# Antibody Fv variants against a Pasteurellaceae DUF2528 family protein

The target was a DUF2528 family protein from Pasteurellaceae.

Target sequence: MEFTGKKKFKVSTKTFESIEIYAVFEIDFDFPKVKERIIEMSTFWSGSPEPSDPLIEHIQFVLPIATDSVYDIARRIFWLSSVNDIDKNLWNKTEGFAYCEYIGIKLIDFHADEVSADIFEVEEIEE

Starting Fv, with the heavy chain (HC) and light chain (LC) each numbered sequentially: VH: QVQLVQSGAEVKKPGASVKVSCKASGYNLTEYFTNWMRQAPGQGLEWMGWILLDFDKTTYADKFQGRVTFTLDTSISTAYMELSRLRSDDTAVYYCARTTYEIEEPAVDKWGQGTLVTVSS VL: DVVMTQSPLSLPVTLGQPASISCRSSQSLLHNGEYNILHWYLQKPGQSPQLLIYLASNRDWGVPDRFSGSGSGTDFTLKISRVEAEDVGVYYCMQMLTERFTFGQGTKLEIK

The predicted pose of the binder on its target:
């Protein structure tokens, strides 16, 4: 994969899950220092690829972590729930992502299924 | 440590404008909602709107839309509310107050001392 | 906008007796099946409002345990188990579920 220009990455729940959650990030690989910042952002977290590992491994590692944060933001900040509002909260306030400026990465879409009573089952279990 | 200090009382004629200031200390003004409320003599609290600079968002209550403007001057940690085309029924104590946008924080947890604006002919 | 309706609007109470204030909203204030975005404030005479109860049932720091909040959805109650002289003032409920916040009309508590 060439890391030039603007590319979109969809991060979604695995196909066997009963609920669907996804985020779409746009990365501008021509933006100054974006590749360095992806590696820095990735290596903030335990279990990250080594700094010398391919950039795609850092992307594949860190974007799911960012998506977990996006999901938490969407649940908590209900009147600031547009994609743009969630994006601003991610980059300004969220641990591990709070660069407080545009770094070449932007959330452009987000979806999460609602949790409701009809997705649950009851079963008696043994001691 | 967290404090909101408002400008002093004002007397205005109908048709004029008023600009109330709210100086914040002990926190970063851009990270919290700044609300504006008012309370006419002997009446209840009325929400006028909020501004949150981190999100470039401002919301005005419908009643005040087109007459009120909220601004922030972050260099002096001060919020402003300007109400134009004043009427006698705009006579009230005006409050600034902060909130977080986080659901697990207290709602509106700090209020200014209030600014009496009197509109009389 | 969400309409918040308090009752009673005037509440004379004998010292040491319980008091109860009702607040009803025109729509459910329940968020994510977990939180009711409803707050209670006290405005003592000559003072700014101060937070008492947040998220329907949680006392703010320093609020005496004689204050309690309950309810869910559209119906909420503030209770004072034993009214003291310092409890005099106007009590407001407030919703913050929507981006356009609204207050109830207020309940004036007085010692009779």
């Amino acid at each position: 994969m060439e890391f030039t220009g603007k590319k979109k990455f969809k991060v979604s729940t695995k196909t066997f899950e009963s609920i669907e959650i996804y985020a779409v990030f746009e990365i501008d690989f021509d933006f100054p220092k974006v590749k360095e910042r992806i590696i820095e952002m990735s290596t903030f977290w335990s279990g990250s690829p080594e700094p010398s590992d391919p950039l795609i491994e850092h992307i594949q590692f860190v974007l799911p972590i960012a998506t977990d944060s996006v999901y938490d933001i969407a649940r908590r900040i209900f009147w600031l729930s547009s994609v743009n509002d969630i994006d601003k909260n991610l980059w300004n306030k969220t641990e591990g992502f709070a660069y407080c400026e545009y770094i070449g990465i932007k959330l452009i879409d987000f979806h999460a299924d609602e949790v409701s009573a009809d997705i649950f089952e009851v079963e008696e279990i043994e001691e | 440590q967290v404090q909101l200090v408002q400008s002093g009382a004002e007397v205005k004629k109908p048709g004029a404008s008023v600009k109330v200031s709210c100086k914040a200390s002990g926190y970063n003004l851009t990270e919290y909602f700044t609300n504006w409320m008012r309370q006419a003599p002997g009446q209840g609290l009325e929400w006028m709107g909020w501004i949150l600079l981190d999100f470039d968002k401002t919301t005005y209550a419908d009643k005040f839309q087109g007459r009120v403007t909220f601004t922030l001057d972050t260099s002096i940690s001060t919020a402003y509310m300007e109400l134009s085309r004043l009427r006698s029924d705009d006579t009230a104590v005006y409050y600034c107050a902060r909130t977080t946008y986080e659901i697990e924080e207290p709602a509106v947890d700090k209020w200014g001392q209030g600014t009496l604006v009197t509109v009389s002919s | 906008d969400v309409v918040m309706t308090q009752s009673p609007l005037s509440l004379p109470v004998t010292l040491g007796q319980p008091a109860s204030i009702s607040c009803r909203s025109s729509q459910s204030l329940l968020h994510n099946g977990e939180y009711n975005i409803l707050h209670w404030y006290l405005q003592k005479p000559g003072q700014s409002p101060q937070l008492l109860i947040y998220l329907a049932s949680n006392r703010d720091w320093g609020v005496p345990d004689r204050f309690s909040g309950s309810g869910s959805g559209t119906d909420f109650t503030l209770k004072i188990s034993r009214v003291e002289a310092e409890d005099v003032g106007v009590y407001y409920c407030m919703q913050m579920l929507t981006e356009r916040f609204t207050f109830g009309q207020g309940t004036k508590l007085e010692i009779k």

All structures and binding outcomes here were computed by a model, and none was measured experimentally.

## Variant 1: HC T58I/P106T

HC T58I/P106T was predicted to boost binding over the starting design and became the incumbent. The model had been unable to place the starting Fv reliably, so there were no earlier contacts to compare. In the new complex, HC Thr106 in CDR-H3 packed against target Phe78 and Trp79, both loop residues, while HC Ile58 in CDR-H2 made no consistent contact. Replacing proline may have let CDR-H3 settle against these rings, but neither mutation was tested alone.

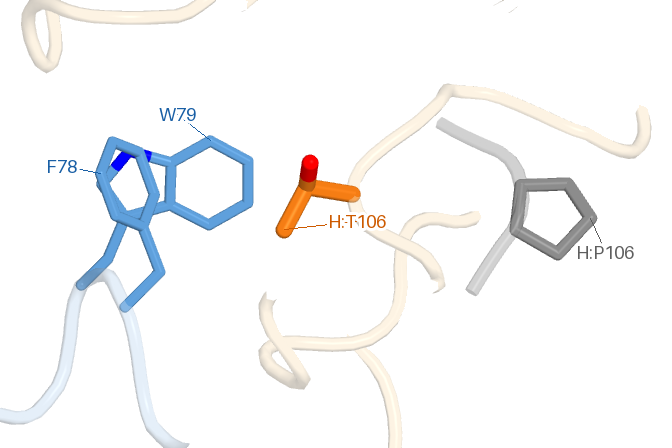
HC P106T beside target Phe78 and Trp79, with the old binder laid onto the new pose, the old side chain in gray, the new one in orange and target residues in blue. The close-ups each come from a single predicted structure, whose polar contacts are dashed; the discussion ignores those that don't recur across predictions.

## Variant 2: HC F55Y/LC E99P

Predicted affinity rose with HC F55Y/LC E99P, and both mutations were carried forward. HC Phe55 in CDR-H2 had rested against target Leu80, Asp85, Lys88, Asn89 and Lys93. Tyrosine kept the packing with the first three and hydrogen-bonded to target Asn89, plausibly because a ring with a hydroxyl suited this largely polar, helical patch.

LC position 99 in CDR-L3 had no persistent contact as either glutamate or proline. Elsewhere, target Lys93 switched its salt bridge from HC Asp54 to HC Glu31, and HC Glu102 gained packing against target Arg76. This variant alone could not separate the two mutations.

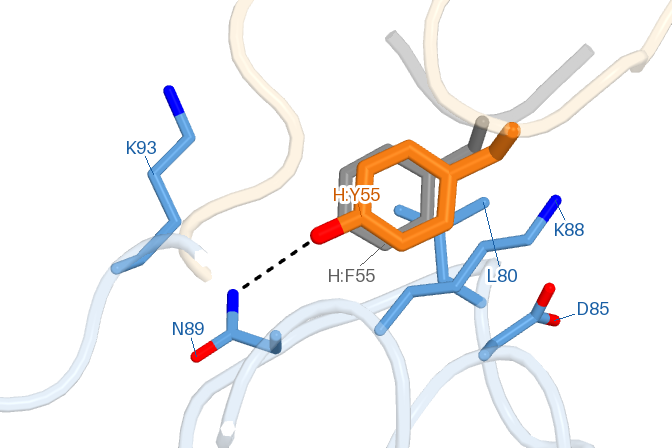
HC F55Y with target Leu80, Asp85, Lys88, Asn89 and Lys93.

## Variant 3: HC L52F

HC L52F was predicted to destabilize the complex, so variant 2 remained the incumbent. Both leucine and phenylalanine at this CDR-H2 position packed against target Leu80, and the larger ring found no new partner. The salt bridge from HC Glu31 to target Lys93 disappeared, suggesting that the added bulk had shifted the neighboring loops.

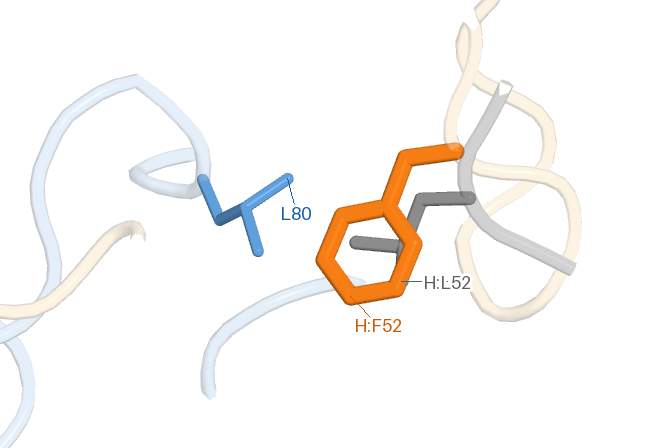
HC L52F beside target Leu80.

## Variant 4: HC Y55K

With HC Y55K, the Fv was far less likely to bind, by the model, and the mutation was dropped. HC Tyr55 had packed against target Leu80, Asp85 and Lys88 and hydrogen-bonded to target Asn89, whereas the lysine variant had no dependable placement. A flexible, charged chain probably could not replace the flat ring, and target Lys88 may have repelled it.

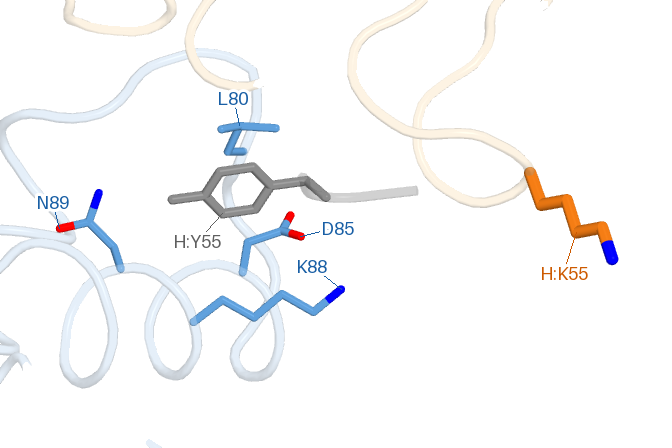
HC Y55K laid onto the earlier design's pose, with target Leu80, Asp85, Lys88 and Asn89.

## Variant 5: HC Y55I

HC Y55I made predicted affinity fall sharply and was not kept. The model no longer settled on a binding mode. Isoleucine is hydrophobic, but it is shorter than tyrosine, branches near the backbone and has no hydroxyl. Hydrophobicity alone therefore seemed insufficient to span target Leu80 and the polar residues beside it.

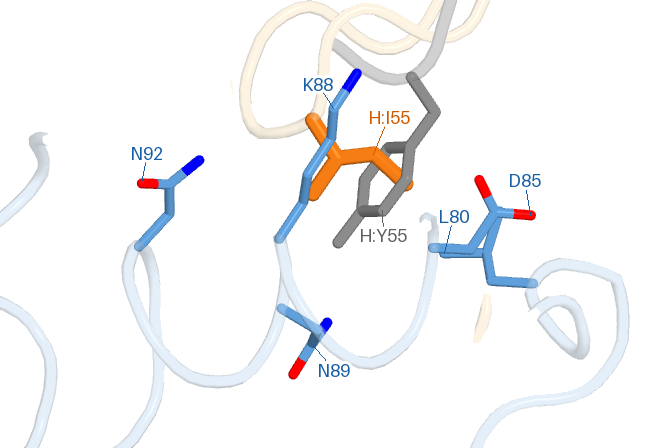
HC Y55I with target Leu80, Asp85, Lys88, Asn89 and Asn92.

## Variant 6: HC Y55E/T100V

The pair HC Y55E/T100V was predicted to diminish binding greatly, leaving the incumbent in place. No reliable complex emerged. HC Thr100 in CDR-H3 had only grazed target Trp79, while HC Tyr55 had supplied both packing and a hydrogen bond. Given variants 4 and 5, losing the ring was the likelier cause, although an effect of the valine could not be excluded.

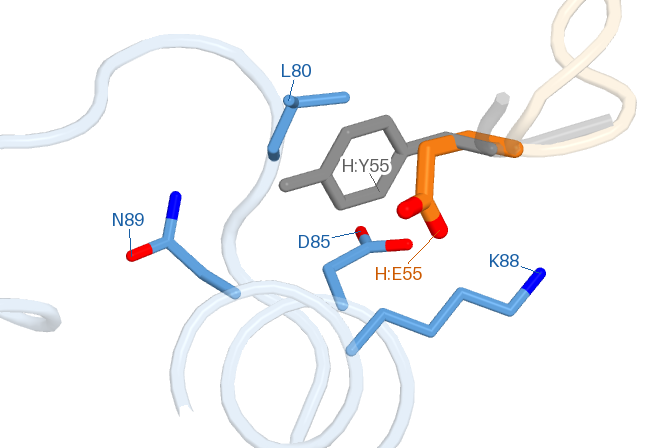
HC Y55E superimposed on the earlier design's pose, with target Leu80, Asp85, Lys88 and Asn89.

## Variant 7: HC T106L/LC F101P

For HC T106L/LC F101P, predicted affinity fell, and neither mutation was retained. HC Leu106 packed against target Phe78 and Trp79, as threonine had. In CDR-L3, however, LC Pro101 did not maintain the contact that phenylalanine had made with target Trp79.

LC Pro99 now touched that tryptophan, and the LC Thr98 backbone hydrogen-bonded to it. Target Lys93 traded its salt bridge with HC Glu31 for a hydrogen bond with HC Tyr101. These gains may not have made up for the lost aromatic packing, but the leucine could also have contributed.

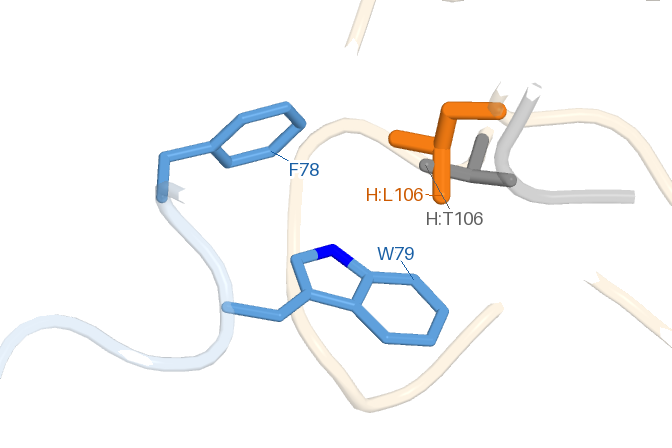
HC T106L beside target Phe78 and Trp79.

## Variant 8: HC I103W/LC F101V

HC I103W/LC F101V was predicted to destabilize the complex severely and was discarded. HC Trp103 in CDR-H3 preserved isoleucine's packing against target Arg76 and Phe78 and its main-chain hydrogen bond with that arginine, adding a bond to the backbone of target Arg75. LC Val101 still touched target Trp79.

New polar links joined HC Tyr101 to target Lys93, LC Glu34 to target Arg75, and the LC Leu97 backbone to target Trp79. Meanwhile, HC Thr106 lost its packing against target Trp79, and HC Glu31 lost its salt bridge. A looser fit around the target tryptophan was possible, but the contacts did not explain so large a drop.

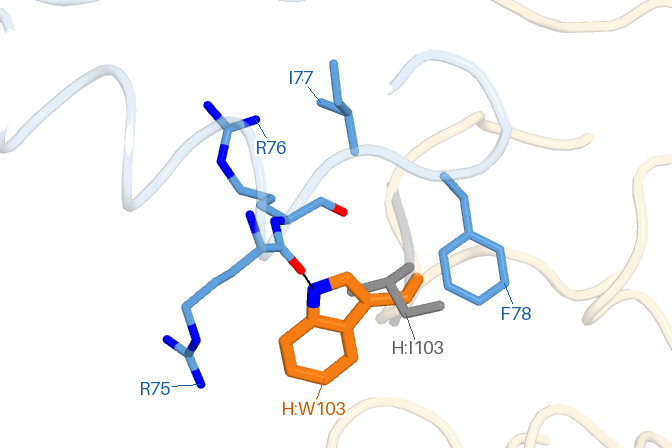
HC I103W with target Arg75, Arg76, Ile77 and Phe78.

## Variant 9: HC Y55F

The reversion HC Y55F left the Fv less likely to bind, by the model, so tyrosine stayed. Phenylalanine packed against target Leu80, Asp85, Lys88, Asn89 and Lys93 and bonded through its backbone to target Lys88, but the hydrogen bond to target Asn89 was gone. Target Lys93 returned from HC Glu31 to HC Asp54, and HC Glu102 lost its packing against target Arg76. HC Tyr101 and LC Leu97 gained packing against target Lys93 and Phe78, respectively.

Because LC Pro99 remained, this variant isolated the hydroxyl and supported its role in variant 2. The penalty was smaller than with lysine or isoleucine, suggesting that the ring did much of the work and the hydroxyl refined the fit.

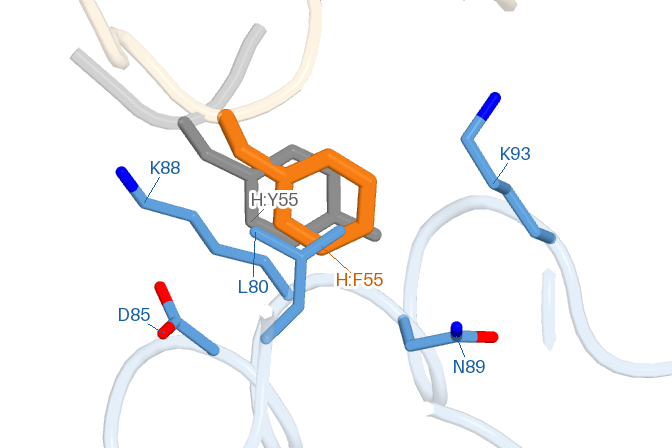
HC Y55F with target Leu80, Asp85, Lys88, Asn89 and Lys93.

## Variant 10: HC F33I/D56P

Combining HC F33I/D56P brought a large fall in predicted affinity, and the incumbent stood. HC Phe33 in CDR-H1 had contacted target Trp79 and Leu80, but isoleucine reached only the tryptophan. HC Asp56 in CDR-H2 had formed a salt bridge with target Lys88, which proline scarcely brushed.

Target Lys93 left HC Glu31 for HC Asp54 and Tyr101, and the HC Tyr55 backbone gained a bond to target Lys88. Lost hydrophobic cover, the missing charge pair or proline's constraint on the loop could each have mattered.

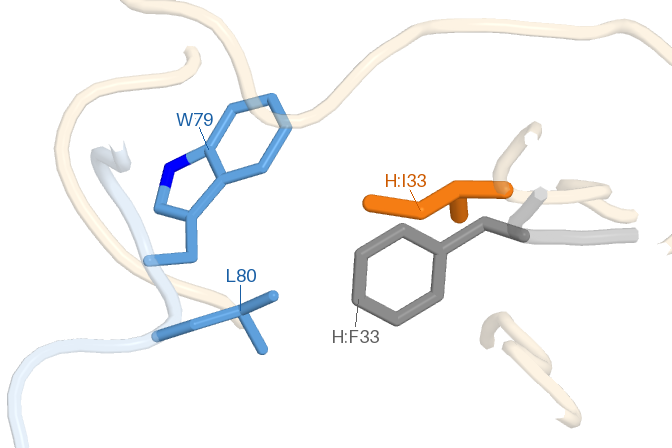
HC F33I beside target Trp79 and Leu80.

## Variant 11: HC L52M/Y55N

HC L52M/Y55N made the Fv much less likely to bind, by the model, and was set aside. Both original residues had packed against target Leu80, and the variant could not be positioned with confidence. Asparagine can form hydrogen bonds but lacks tyrosine's reach and surface. The result fitted the other losses of the ring at HC position 55, leaving methionine's own effect unknown.

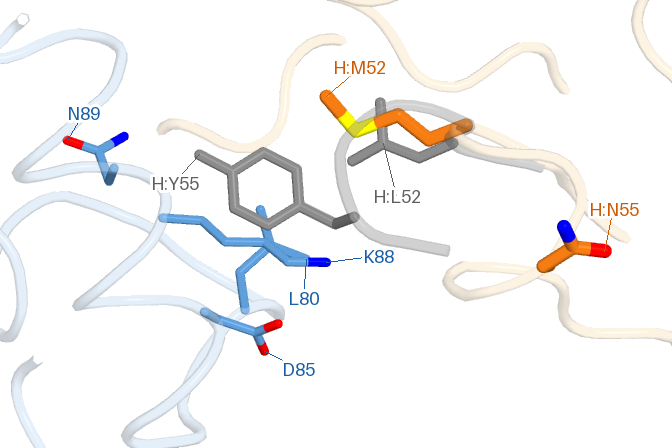
HC L52M/Y55N laid onto the earlier design's pose, with target Leu80, Asp85, Lys88 and Asn89.

## Variant 12: HC T99W/I103W

The double mutation HC T99W/I103W was predicted to diminish binding drastically and was not adopted. In the incumbent, HC Thr99 lay against target Trp79, and HC Ile103 against target Arg76 and Phe78. With two tryptophans in CDR-H3, the model found no convincing arrangement. Crowding against the target loop was a reasonable inference, though neither mutation was examined separately.

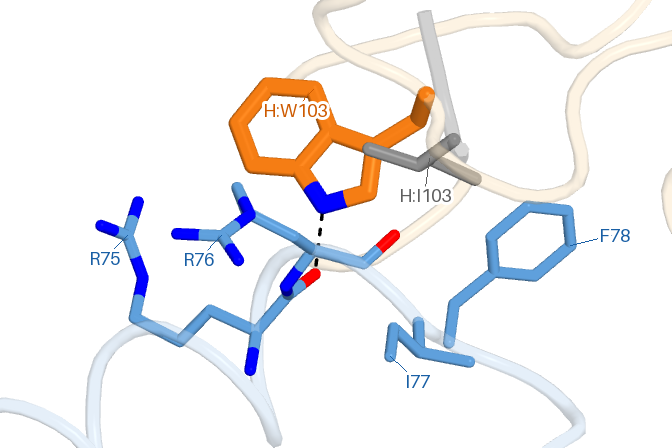
HC I103W with target Arg75, Arg76, Ile77 and Phe78.

## Variant 13: HC W50R

HC W50R was predicted to destabilize the complex strongly, so tryptophan was retained. Arginine at this CDR-H2 position still packed against target Trp79, and the contacts alone did not account for the result. The broad indole may have provided a better surface for the target ring, while a partly buried arginine would have paid a cost for shedding water.

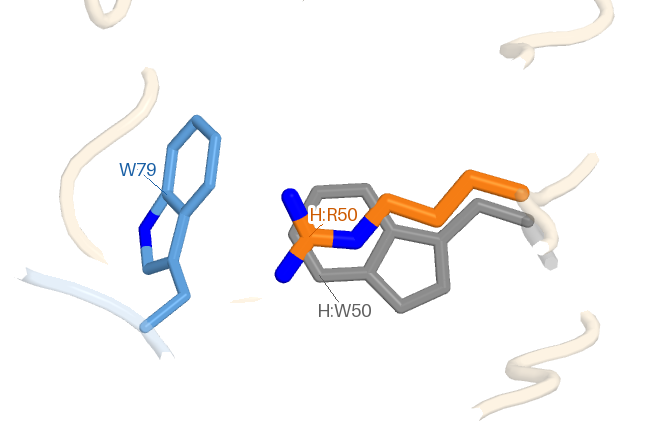
HC W50R beside target Trp79.

## Variant 14: HC E31D/K57E

With HC E31D/K57E, predicted affinity fell, and variant 2 was still the incumbent. HC Asp31 in CDR-H1 kept the salt bridge to target Lys93. HC Glu57 in CDR-H2 still touched target Leu80, but it put a negative charge near target Asp85, where lysine had formed a salt bridge.

HC Leu52 also lost contact with target Leu80, while HC Tyr101 gained a hydrogen bond to target Lys93. Repulsion from the charge reversal was the simplest explanation, although it was not isolated.

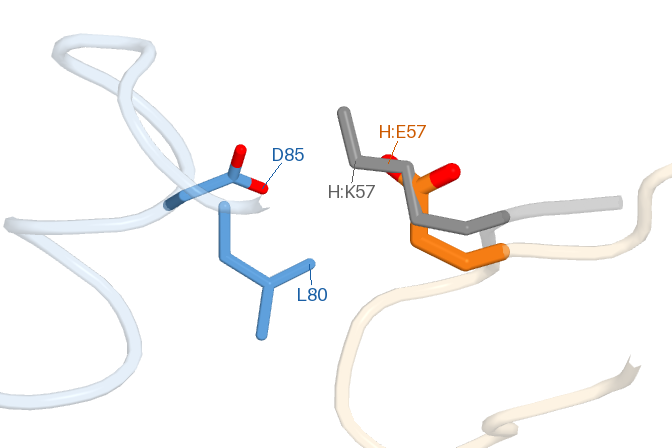
HC K57E with target Leu80 and Asp85.

## Variant 15: LC L97V/F101W

LC L97V/F101W was far less likely to bind, by the model, and went no further. LC position 97 only skimmed target Phe78 and Trp79 with either side chain. LC Trp101 packed against target Trp79, as phenylalanine had.

The surrounding contacts shifted between chains. LC Asn32 bonded to the backbone of target Arg75, and LC Thr98 and Pro99 engaged target Trp79. However, HC Trp50 and Thr99 lost that tryptophan, and HC Phe33 lost target Leu80. The larger ring may have displaced the target loop from its HC partners.

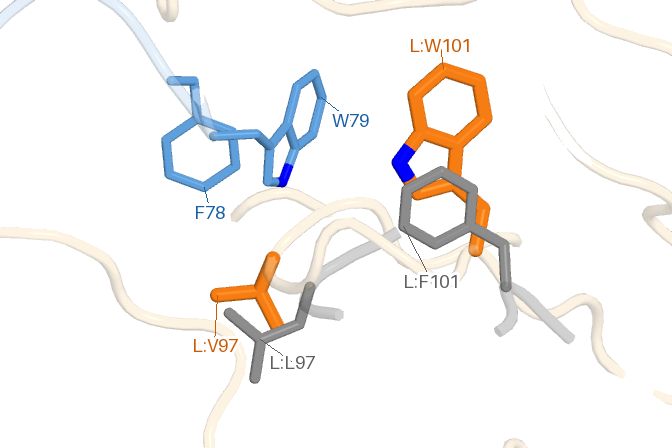
LC L97V/F101W beside target Phe78 and Trp79.

## Variant 16: HC T100N

HC T100N was predicted to stabilize the complex and became the new incumbent. Threonine and asparagine both made only marginal contact with target Trp79, so direct contacts did not explain the gain. Asparagine may instead have favored a CDR-H3 shape that suited the neighboring contact residues.

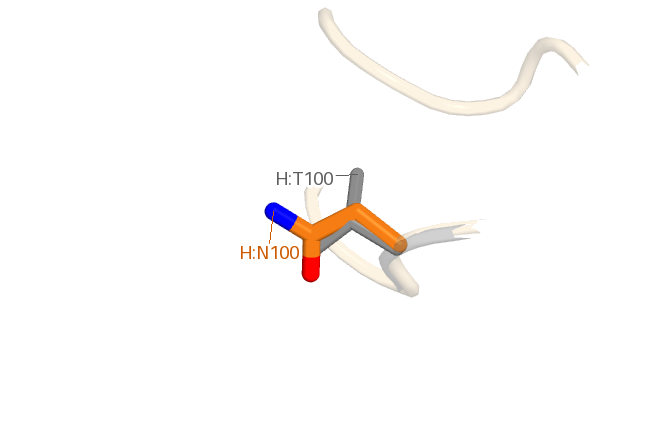
HC T100N, with no target residue close enough to be drawn.

## Final design: HC F55Y/T58I/T100N/P106T/LC E99P

Variant 16 was the best design overall, combining its own mutation with those of variants 1 and 2. By the model, it was far more likely to bind than the starting Fv, although confidence in its interface was only moderate.

Final sequence: VH: QVQLVQSGAEVKKPGASVKVSCKASGYNLTEYFTNWMRQAPGQGLEWMGWILLDYDKITYADKFQGRVTFTLDTSISTAYMELSRLRSDDTAVYYCARTNYEIEETAVDKWGQGTLVTVSS VL: DVVMTQSPLSLPVTLGQPASISCRSSQSLLHNGEYNILHWYLQKPGQSPQLLIYLASNRDWGVPDRFSGSGSGTDFTLKISRVEAEDVGVYYCMQMLTPRFTFGQGTKLEIK

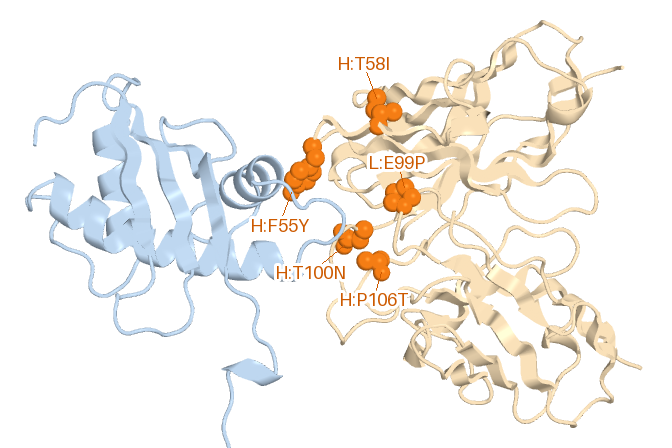
The whole final complex, with the target in pale blue, the binder in pale orange and side chains that differ from the start as orange spheres.

## What the predictions favored

The predictions favored a binder that enclosed the hydrophobic target loop from Ile77 to Leu80. Target Trp79 was surrounded by aromatic HC Phe33, HC Trp50 and LC Phe101, the small HC Thr99 and Thr106, and LC Met96. Target Phe78 met HC Ile103 and Thr106 along with LC His31 and Ile37, while HC Leu52 helped cover target Leu80. HC Tyr101 and Ile103 added main-chain hydrogen bonds to target Phe78 and Arg76, respectively.

The clearest preference was for an aromatic ring at HC position 55, with tyrosine ahead of phenylalanine. Asparagine was favored over threonine at HC position 100 despite little contact. Complementary charges bordered the site, pairing HC Glu31, Asp56, Lys57 and Glu102 with target Lys93, Lys88, Asp85 and Arg76, respectively.

Single mutations argued against lysine or isoleucine at HC position 55, arginine at HC position 50 and phenylalanine at HC position 52. Paired mutations argued, less conclusively, against enlarging HC Thr99 or Ile103, replacing HC Phe33 or LC Phe101, and breaking the charge pairs at HC positions 56 and 57. Extra hydrogen bonds did not rescue predicted affinity in variants that lost packing around target Trp79 or Leu80.